# Designing an antibody against a KTSC domain

The target is a KTSC domain-containing protein from Salsuginibacillus.

Target sequence: MNQNYEPMGSSQIQEVKYDKRTRTLYVKMKNGKTYIHYDVPELEHVSLQSNSEQENYYLTHIYDSYRMRTIEP

Starting antibody Fv, numbered sequentially along each chain: VH: QVQLQESGPGLVAPSQSLSITCTVSGFSLTDYAVNWVRQPPGKGLEWLGMILSSGLTGYNSALKSRLSISKDNSKSQVFLKMNSLHTDDTARYYCAREDAGIMDYWGQGTTLTVSS VL: DIVLTQSPASLSASVGETVTITCRASGNISNYLAWYQQKQGKSPQLLVYSASRLADGVPSRFSGSGSGTQYSLKINSLQPEDFGSYYCQHELVVPLTFGGGTKLEIK

The two are predicted to dock like this:
């Protein structure tokens, strides 16, 4: 199993928000946990939203690439 | 220049509620988060909670049932409310600006004394 | 919640000495650690973030290091203005927590 991301279905995205002014990405998971990533380029957000396999894209390209904060439900 | 200033009642009785206001200048609350931190006399720092630029909040686990943080972006004010005060809540209360997870500017703090 | 354990709780040293303060986390915080300095009667000030990055205006005699659960703040060539208290704080998971603090006294 690849330690850099989880298989599809183990952690599902409920909602994605992006603040262009602050370059901050908010990823709310269906389990209620929110991941916040800082200094995310707008193009990265566009790529995430346009990808047909959004969870895989997130885990592969974003999760470990940008400074993170987590908020538990 | 970035400034934060706390204002509160100074002295309150046990079981009553606290409301402290953080007035900010030199930045917008739509761009930065604000954290609340307290320090009892002669003791260390205790994180209380935060409000993100988005309006999302997070709280200290032990105090969560008694805390509420809100803001008014147009007035450049952040509000800390704490219910059911005890003498152990006596402390200096600070607000601090957060940039990308980092508390870079702090207010001077305001002292709250909880005494009967 | 992640618990941060600082040691020592207090420390005395002479001007010119080198001191090290440690911060141990109860879980991996992946270099999401800040150090603050608080001089008596003053608000805390950020010294280090991301375990090892100096905040603007902080003298180079300060350095942070560590990874995983073990972190340190080192002060080379101690100056009289370095007297005060030092706190670590993790930056990763809400709720955020501070270490218990280290009081540095100049002999």
């Amino acid at each position: 199993m690849n330690q850099n991301y989880e298989p599809m279905g183990s952690s599902q995205i409920q909602e994605v928000k992006y603040d262009k002014r602050t370059r901050t990405l908010y990823v709310k998971m269906k389990n209620g946990k929110t991941y916040i990533h800082y200094d995310v380029p707008e193009l990265e957000h566009v790529s995430l939203q346009s990808n047909s396999e959004q969870e895989n894209y997130y885990l592969t390209h974003i999760y470990d690439s940008y400074r993170m904060r987590t908020i538990e439900p | 220049q970035v400034q934060l200033q706390e204002s509160g009642p100074g002295l309150v009785a046990p079981s009553q509620s606290l409301s402290i206001t953080c007035t900010v200048s030199g930045f917008s609350l739509t761009d930065y988060a604000v954290n609340w931190v307290r320090q009892p006399p002669g003791k260390g720092l205790e994180w209380l909670g935060m409000i993100l630029s988005s309006g999302l909040t997070g709280y200290n686990s032990a105090l969560k049932s008694r805390l509420s943080i809100s803001k008014d972006n147009s007035k450049s004010q952040v509000f800390l409310k704490m219910n059911s005060l005890h003498t152990d809540d006596t402390a200096r209360y600070y607000c601090a600006r957060e940039d990308a997870g980092i508390m870079d500017y702090w207010g001077q703090g305001t002292t709250l004394t909880v005494s009967s | 919640d992640i618990v941060l354990t600082q040691s020592p709780a207090s420390l005395s040293a002479s001007v010119g000495e080198t001191v090290t303060i440690t911060c141990r986390a109860s879980g991996n915080i992946s270099n999401y650690l800040a150090w603050y300095q608080q001089k008596q009667g003053k608000s805390p000030q950020l010294l280090v973030y991301s375990a090892s990055r100096l905040a603007d205006g902080v003298p180079s005699r300060f350095s942070g290091s560590g990874s995983g659960t073990q972190y340190s703040l080192k002060i080379n060539s101690l100056q009289p203005e370095d007297f005060g208290s030092y706190y670590c704080q993790h930056e990763l998971v809400v709720p955020l927590t501070f270490g218990g603090g280290t009081k540095l006294e100049i002999k």

All structures and binding outcomes here are computed predictions, with no affinity measurements behind them.

## Candidate 1

Problem: How does the starting design respond to heavy-chain S54M and E98Q with light-chain Y32E?

Solution: Predicted binding is greatly reduced. Originally, heavy-chain Ser54 rests against target Tyr26, heavy-chain Glu98 forms a salt bridge with target Arg69, and light-chain Tyr32 lies against target Arg67 and Met68. The mutant cannot be placed reliably. Losing the bridge may matter, but no mutation is isolated.

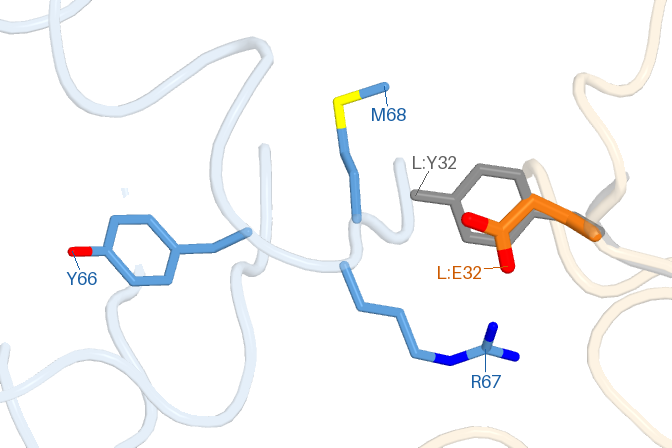
Light-chain Y32E overlaid on the earlier pose, with the old side chain gray, the new one orange, and target Tyr66, Arg67 and Met68 blue. Each close-up shows one of several predicted models, with close polar atoms joined by dashes; a bond that most other predictions lack is treated as absent in the text.

## Candidate 2

Problem: What does heavy-chain T30L do in CDR-H1?

Solution: Predicted binding is improved, and this becomes the running best. Threonine's hydrogen bond to target Arg21 gives way to leucine packing, and heavy-chain Asp31 also settles against that arginine, although light-chain Leu96 loosens from target Arg69. The hydrocarbon stem of Arg21 probably suits a nonpolar neighbor.

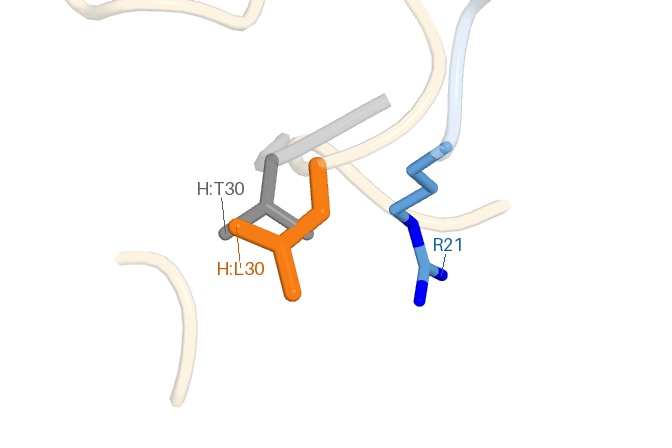
Heavy-chain T30L beside target Arg21.

## Candidate 3

Problem: What follows from light-chain Y32R in CDR-L1?

Solution: The result is a large predicted loss. Arginine keeps tyrosine's hydrogen bond to the target Met68 backbone but brings positive charge close to target Arg67. Light-chain Ser50 loses its hydrogen bond to Arg67, and light-chain Leu92 loses its hold on target Met68 and Thr70. Charge repulsion is a likely cause.

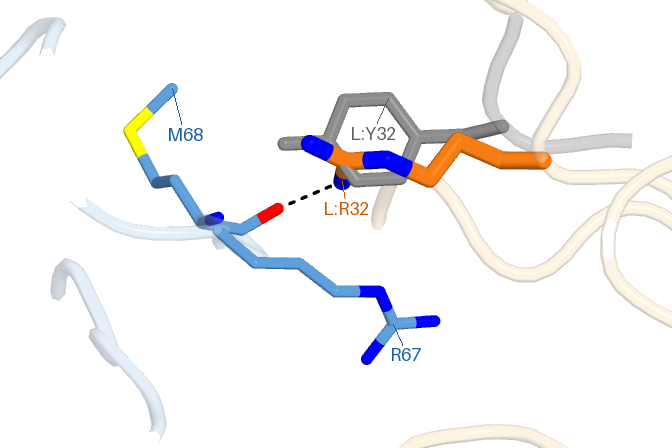
Light-chain Y32R with target Arg67 and Met68.

## Candidate 4

Problem: How does light-chain L92F fare in CDR-L3?

Solution: Predicted binding is sharply reduced. Leucine sits against target Met68 and makes a backbone hydrogen bond with target Thr70. Phenylalanine gives up both and meets target Tyr5 instead, suggesting that the ring fits leucine's space poorly and displaces the backbone.

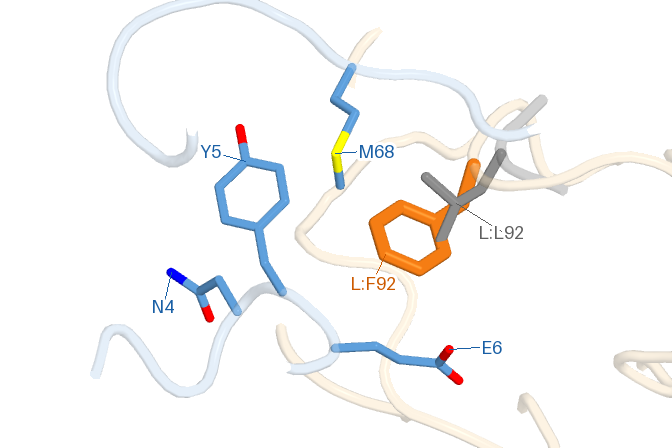
Light-chain L92F with target Asn4, Tyr5, Glu6 and Met68.

## Candidate 5

Problem: What happens with light-chain Y32E alone?

Solution: Predicted binding is essentially unchanged, and the mutation is not kept. Tyrosine's contacts with target Met68 disappear, but glutamate forms a salt bridge with target Arg67 and a hydrogen bond with target Tyr5. Light-chain Asn28 and Ser30 also reach target Glu6 and Tyr5, respectively. The new contacts seem to offset those lost.

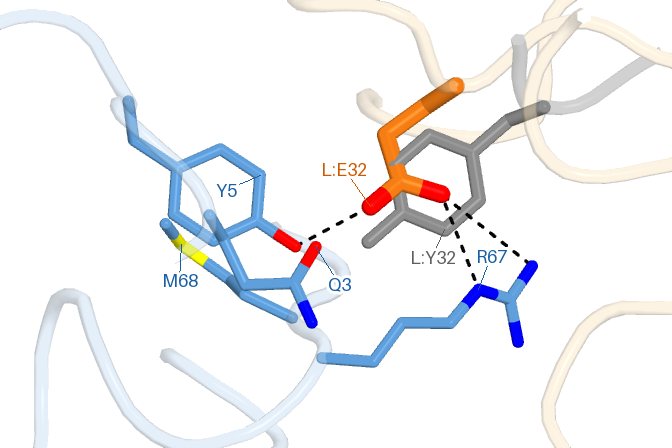
Light-chain Y32E with target Gln3, Tyr5, Arg67 and Met68.

## Candidate 6

Problem: What comes of heavy-chain M50W and S53Q with light-chain Y32A?

Solution: They bring a large predicted loss. Beforehand, heavy-chain Met50 contacts target Ile71, while heavy-chain Ser53 only grazes target Thr22 and Tyr26. No dependable complex emerges afterward. Crowding by tryptophan and removal of the light-chain ring from target Arg67 and Met68 are both possible causes.

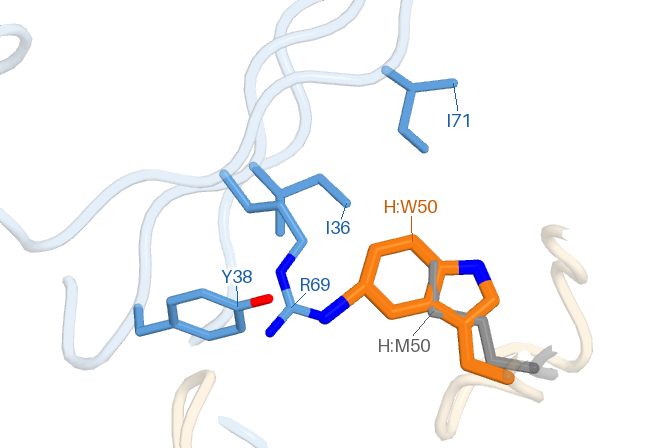
Heavy-chain M50W with target Ile36, Tyr38, Arg69 and Ile71.

## Candidate 7

Problem: How do heavy-chain A100L and light-chain E91W and L92W perform together?

Solution: Predicted binding is greatly reduced. In the running best, heavy-chain Ala100 fits against target Tyr38, light-chain Glu91 pairs with target Arg67, and light-chain Leu92 contacts target Met68. The mutant's placement is uncertain, but enlarging all three while removing a salt bridge plausibly spoils both fit and charge balance.

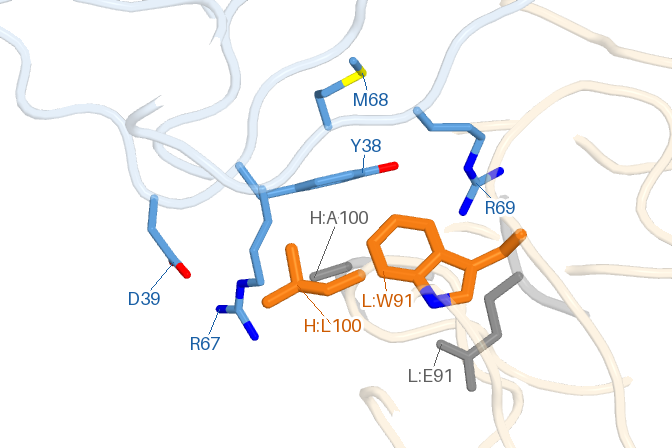
Heavy-chain A100L and light-chain E91W with target Tyr38, Asp39, Arg67, Met68 and Arg69.

## Candidate 8

Problem: What is the effect of light-chain L92T?

Solution: Predicted binding is reduced. The backbone hydrogen bond with target Thr70 survives, but packing against target Met68 goes, as does the bond from light-chain Ser50 to target Arg67. Threonine is probably too short and polar to replace leucine beside methionine.

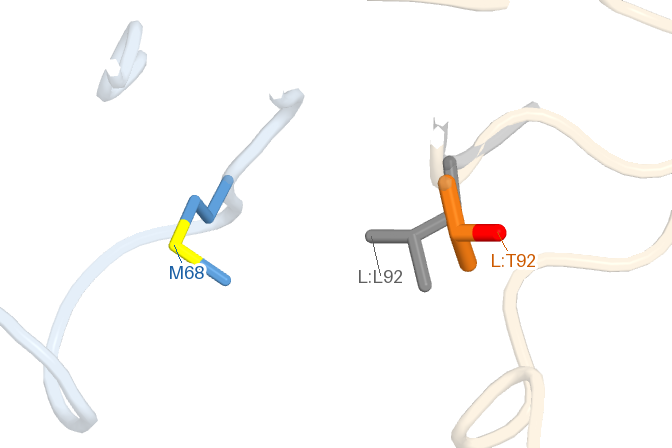
Light-chain L92T beside target Met68.

## Candidate 9

Problem: What results from heavy-chain L30Q and S53D with light-chain V93P?

Solution: A large predicted loss follows. The mutations replace the leucine lying against target Arg21 and two residues with only glancing contacts, and the resulting pose is unreliable. Proline might distort CDR-L3 between light-chain Leu92 and Val94, whose backbones both bond to target Thr70, but its role is not isolated.

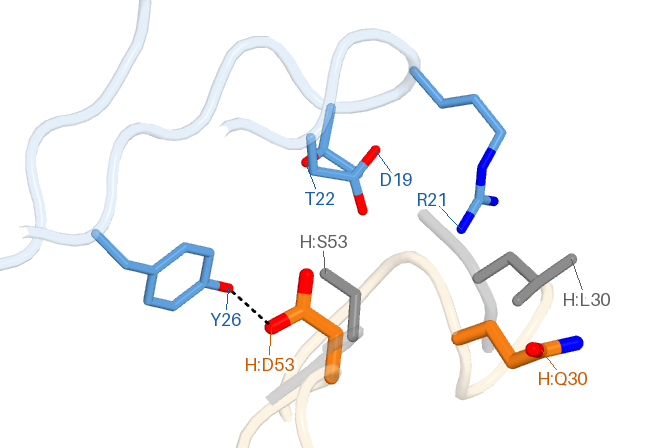
Heavy-chain S53D and L30Q with target Asp19, Arg21, Thr22 and Tyr26.

## Candidate 10

Problem: How does heavy-chain G101E combine with light-chain L92E?

Solution: The pair gives a predicted loss. Where glycine made little contact, heavy-chain Glu101 reaches target Tyr38 and forms a salt bridge with target Arg69. However, heavy-chain Ala100 loses its contacts with target Tyr38 and Arg67, and light-chain Glu92 lacks leucine's packing against target Met68. The added bridge apparently cannot repay these costs.

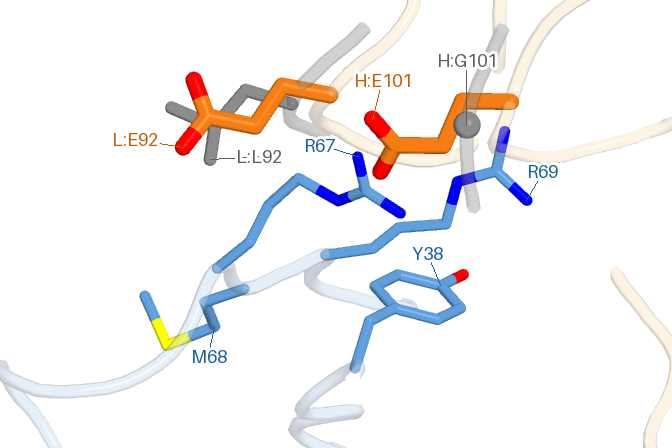
Light-chain L92E and heavy-chain G101E with target Tyr38, Arg67, Met68 and Arg69.

## Candidate 11

Problem: What do heavy-chain G55D and light-chain L96P do?

Solution: Predicted binding is improved, and both enter the running best. Heavy-chain position 55, in CDR-H2, has no lasting contact with the target before or after, and light-chain position 96, in CDR-L3, only brushes target Arg69. The contacts do not explain the gain, and neither mutation can be credited alone.

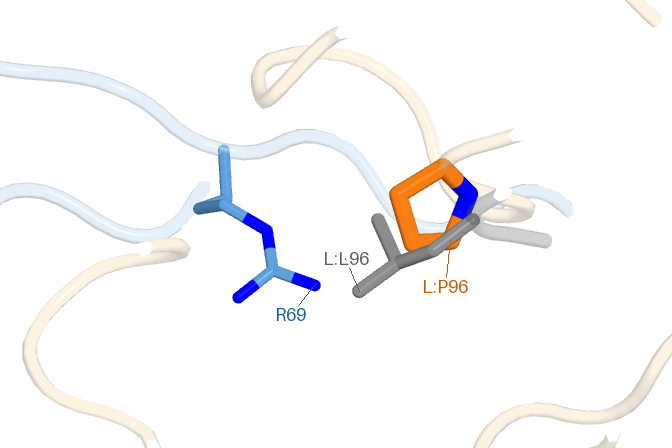
Light-chain L96P beside target Arg69.

## Candidate 12

Problem: What follows from heavy-chain E98W with light-chain Y32E and V94T?

Solution: Predicted binding is sharply reduced. The mutations remove the heavy-chain acid paired with target Arg69 and the light-chain valine against target Ile71, leaving no trustworthy pose. Since Y32E alone is tolerated in candidate 5, suspicion falls on the other two mutations or on the combination.

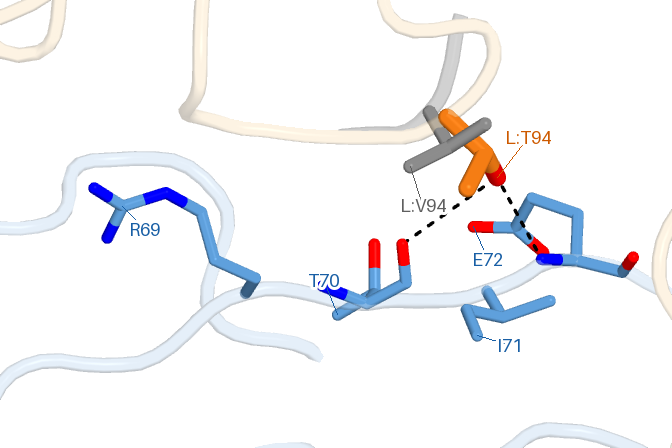
Light-chain V94T with target Arg69, Thr70, Ile71 and Glu72.

## Candidate 13

Problem: How do heavy-chain L30T and E98D fare with light-chain S30N?

Solution: Predicted binding is reduced. Heavy-chain Thr30 returns to hydrogen bonding with target Arg21, heavy-chain Asp98 preserves the salt bridge to target Arg69, and light-chain Asn30 just reaches target Tyr5. Given candidate 2, surrendering leucine's packing is the likeliest cause.

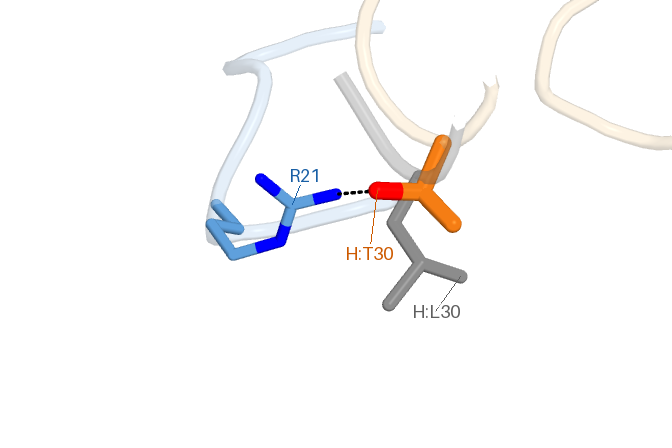
Heavy-chain L30T beside target Arg21.

## Candidate 14

Problem: What is the effect of heavy-chain I102A with light-chain S50Q?

Solution: The predicted loss is large. Ile102 in CDR-H3 leans against target Arg67, while Ser50 in CDR-L2 hydrogen-bonds to it. Neither replacement keeps a consistent target contact, and light-chain Tyr32 loses its packing with target Met68. Arg67 seems to need close support, though the two effects cannot be separated.

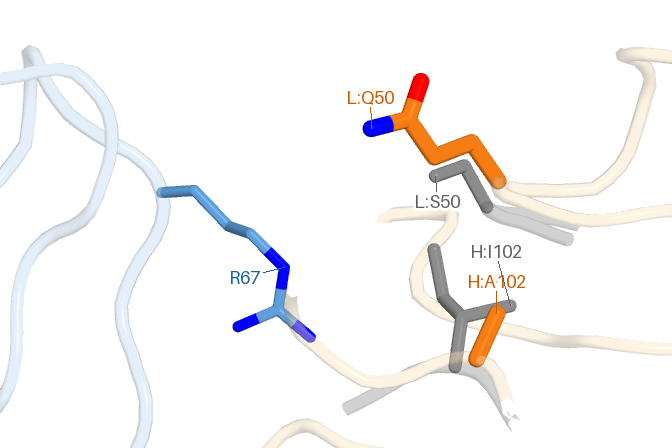
Light-chain S50Q and heavy-chain I102A with target Arg67.

## Candidate 15

Problem: What happens when heavy-chain E98D accompanies light-chain I29W?

Solution: Predicted binding is about unchanged, so the running best stands. Aspartate, though shorter than glutamate, still reaches from CDR-H3 to pair with target Arg69, which probably explains the tolerance. Light-chain position 29 has no persistent target contact as either residue.

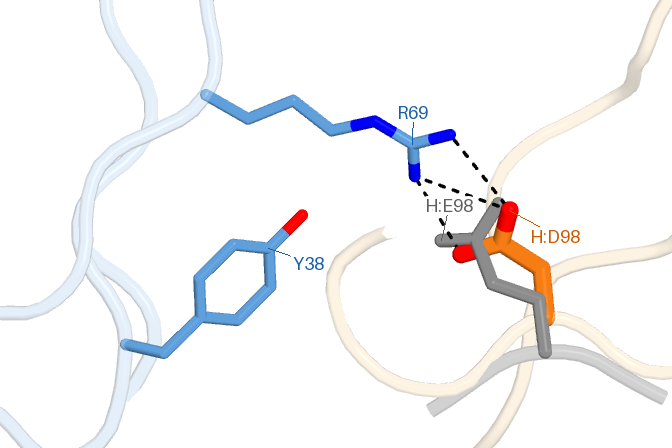
Heavy-chain E98D with target Tyr38 and Arg69.

## Candidate 16

Problem: What if heavy-chain E98D comes with light-chain R53K?

Solution: There is no clear predicted gain or loss, and the pair is not adopted. The salt bridge to target Arg69 again persists, while the CDR-L2 mutation conserves positive charge at a position that does not engage the target.

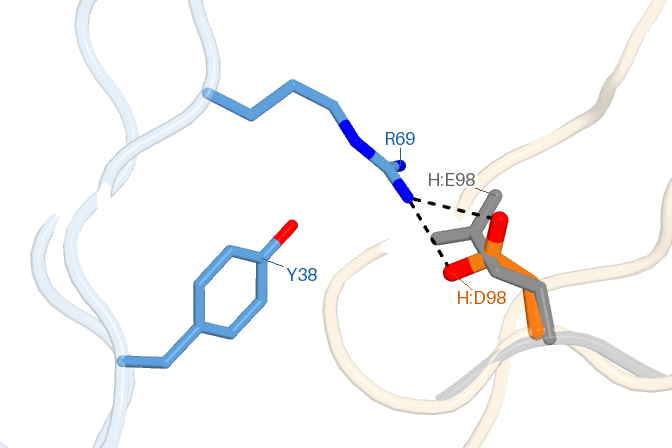
Heavy-chain E98D beside target Tyr38 and Arg69.

## Candidate 17

Problem: How do heavy-chain A33G and E98D perform with light-chain I29W?

Solution: They give a predicted gain, and all three are carried forward. Heavy-chain Asp98 keeps the bridge to target Arg69, light-chain Leu92 gains packing against that arginine, and light-chain Trp29 skims target Asn4. Only A33G distinguishes this from candidate 15, so it makes the difference in this background. Neither alanine nor glycine there holds a target contact, suggesting an indirect effect, perhaps through extra room or flexibility in CDR-H1.

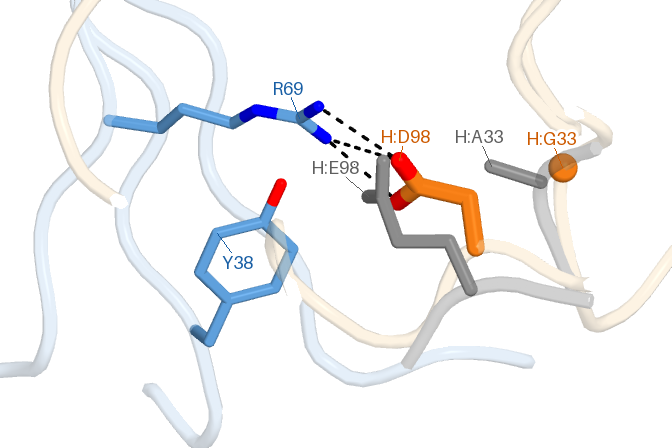
Heavy-chain E98D and A33G with target Tyr38 and Arg69.

## Candidate 18

Problem: What comes of heavy-chain L52R, L56S and G101F?

Solution: Predicted binding is greatly reduced. Beforehand, heavy-chain Leu56 rests on target Tyr26, while heavy-chain Leu52 and Gly101 both lie at the edge of target Arg69. The mutant has no reliable pose, so lost packing, repulsion between arginines and crowding by phenylalanine all remain possibilities.

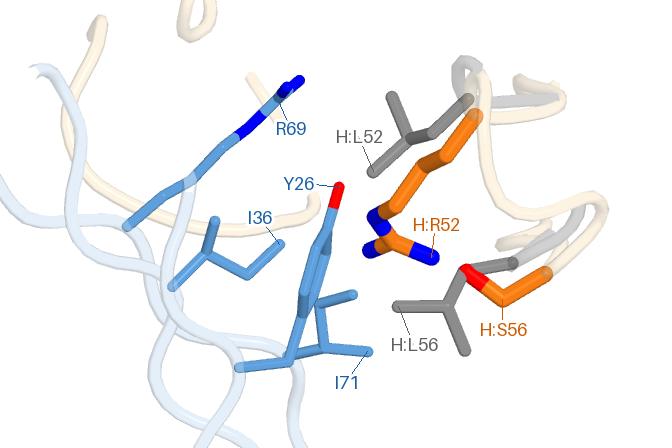
Heavy-chain L52R and L56S overlaid on the earlier pose, with target Tyr26, Ile36, Arg69 and Ile71.

## The overall best design

Candidate 17 is the overall best, with predicted binding greatly improved over the start. It carries heavy-chain T30L, A33G, G55D and E98D, and light-chain I29W and L96P.

Final sequence: VH: QVQLQESGPGLVAPSQSLSITCTVSGFSLLDYGVNWVRQPPGKGLEWLGMILSSDLTGYNSALKSRLSISKDNSKSQVFLKMNSLHTDDTARYYCARDDAGIMDYWGQGTTLTVSS VL: DIVLTQSPASLSASVGETVTITCRASGNWSNYLAWYQQKQGKSPQLLVYSASRLADGVPSRFSGSGSGTQYSLKINSLQPEDFGSYYCQHELVVPPTFGGGTKLEIK

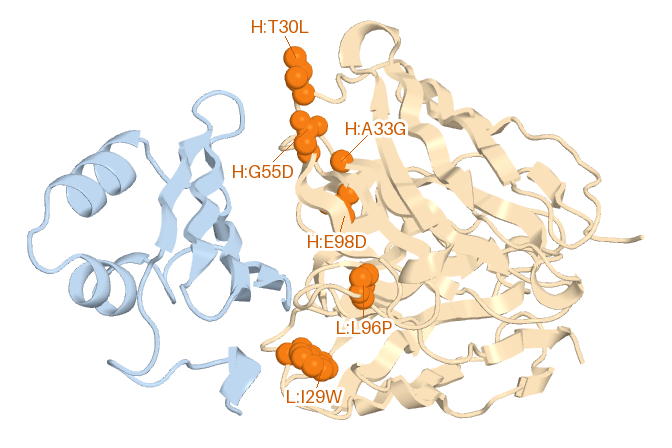
The final complex, with the target pale blue, the binder pale orange and side chains that differ from the start as orange spheres.

## What this target wants from a binder

The predictions favor a binder that grips the target from Arg67 to Ile71 with acids, close packing and backbone hydrogen bonds. Target Arg69 pairs with either glutamate or aspartate at heavy-chain position 98. Target Arg67 pairs with light-chain Glu91 and is flanked by heavy-chain Ala100 and Ile102. Nearby, light-chain position 32 accepts tyrosine or glutamate.

Among the residues tried at light-chain position 92, leucine is favored: it covers target Met68 while its backbone, like that of light-chain Val94, bonds to target Thr70. Target Arg21 is best served by leucine at heavy-chain position 30, beside the acidic Asp31. Heavy-chain Ser54 and Leu56 cover target Tyr26, though neither is tested alone. Mutations with little direct contact can also bring predicted gains.

The predictions disfavor arginine at light-chain position 32 and aromatic or polar residues at light-chain position 92. They also disfavor combinations that remove the acids facing target Arg67 and Arg69, strip away the neighbors of Arg67, or force bulky rings into the center of the interface.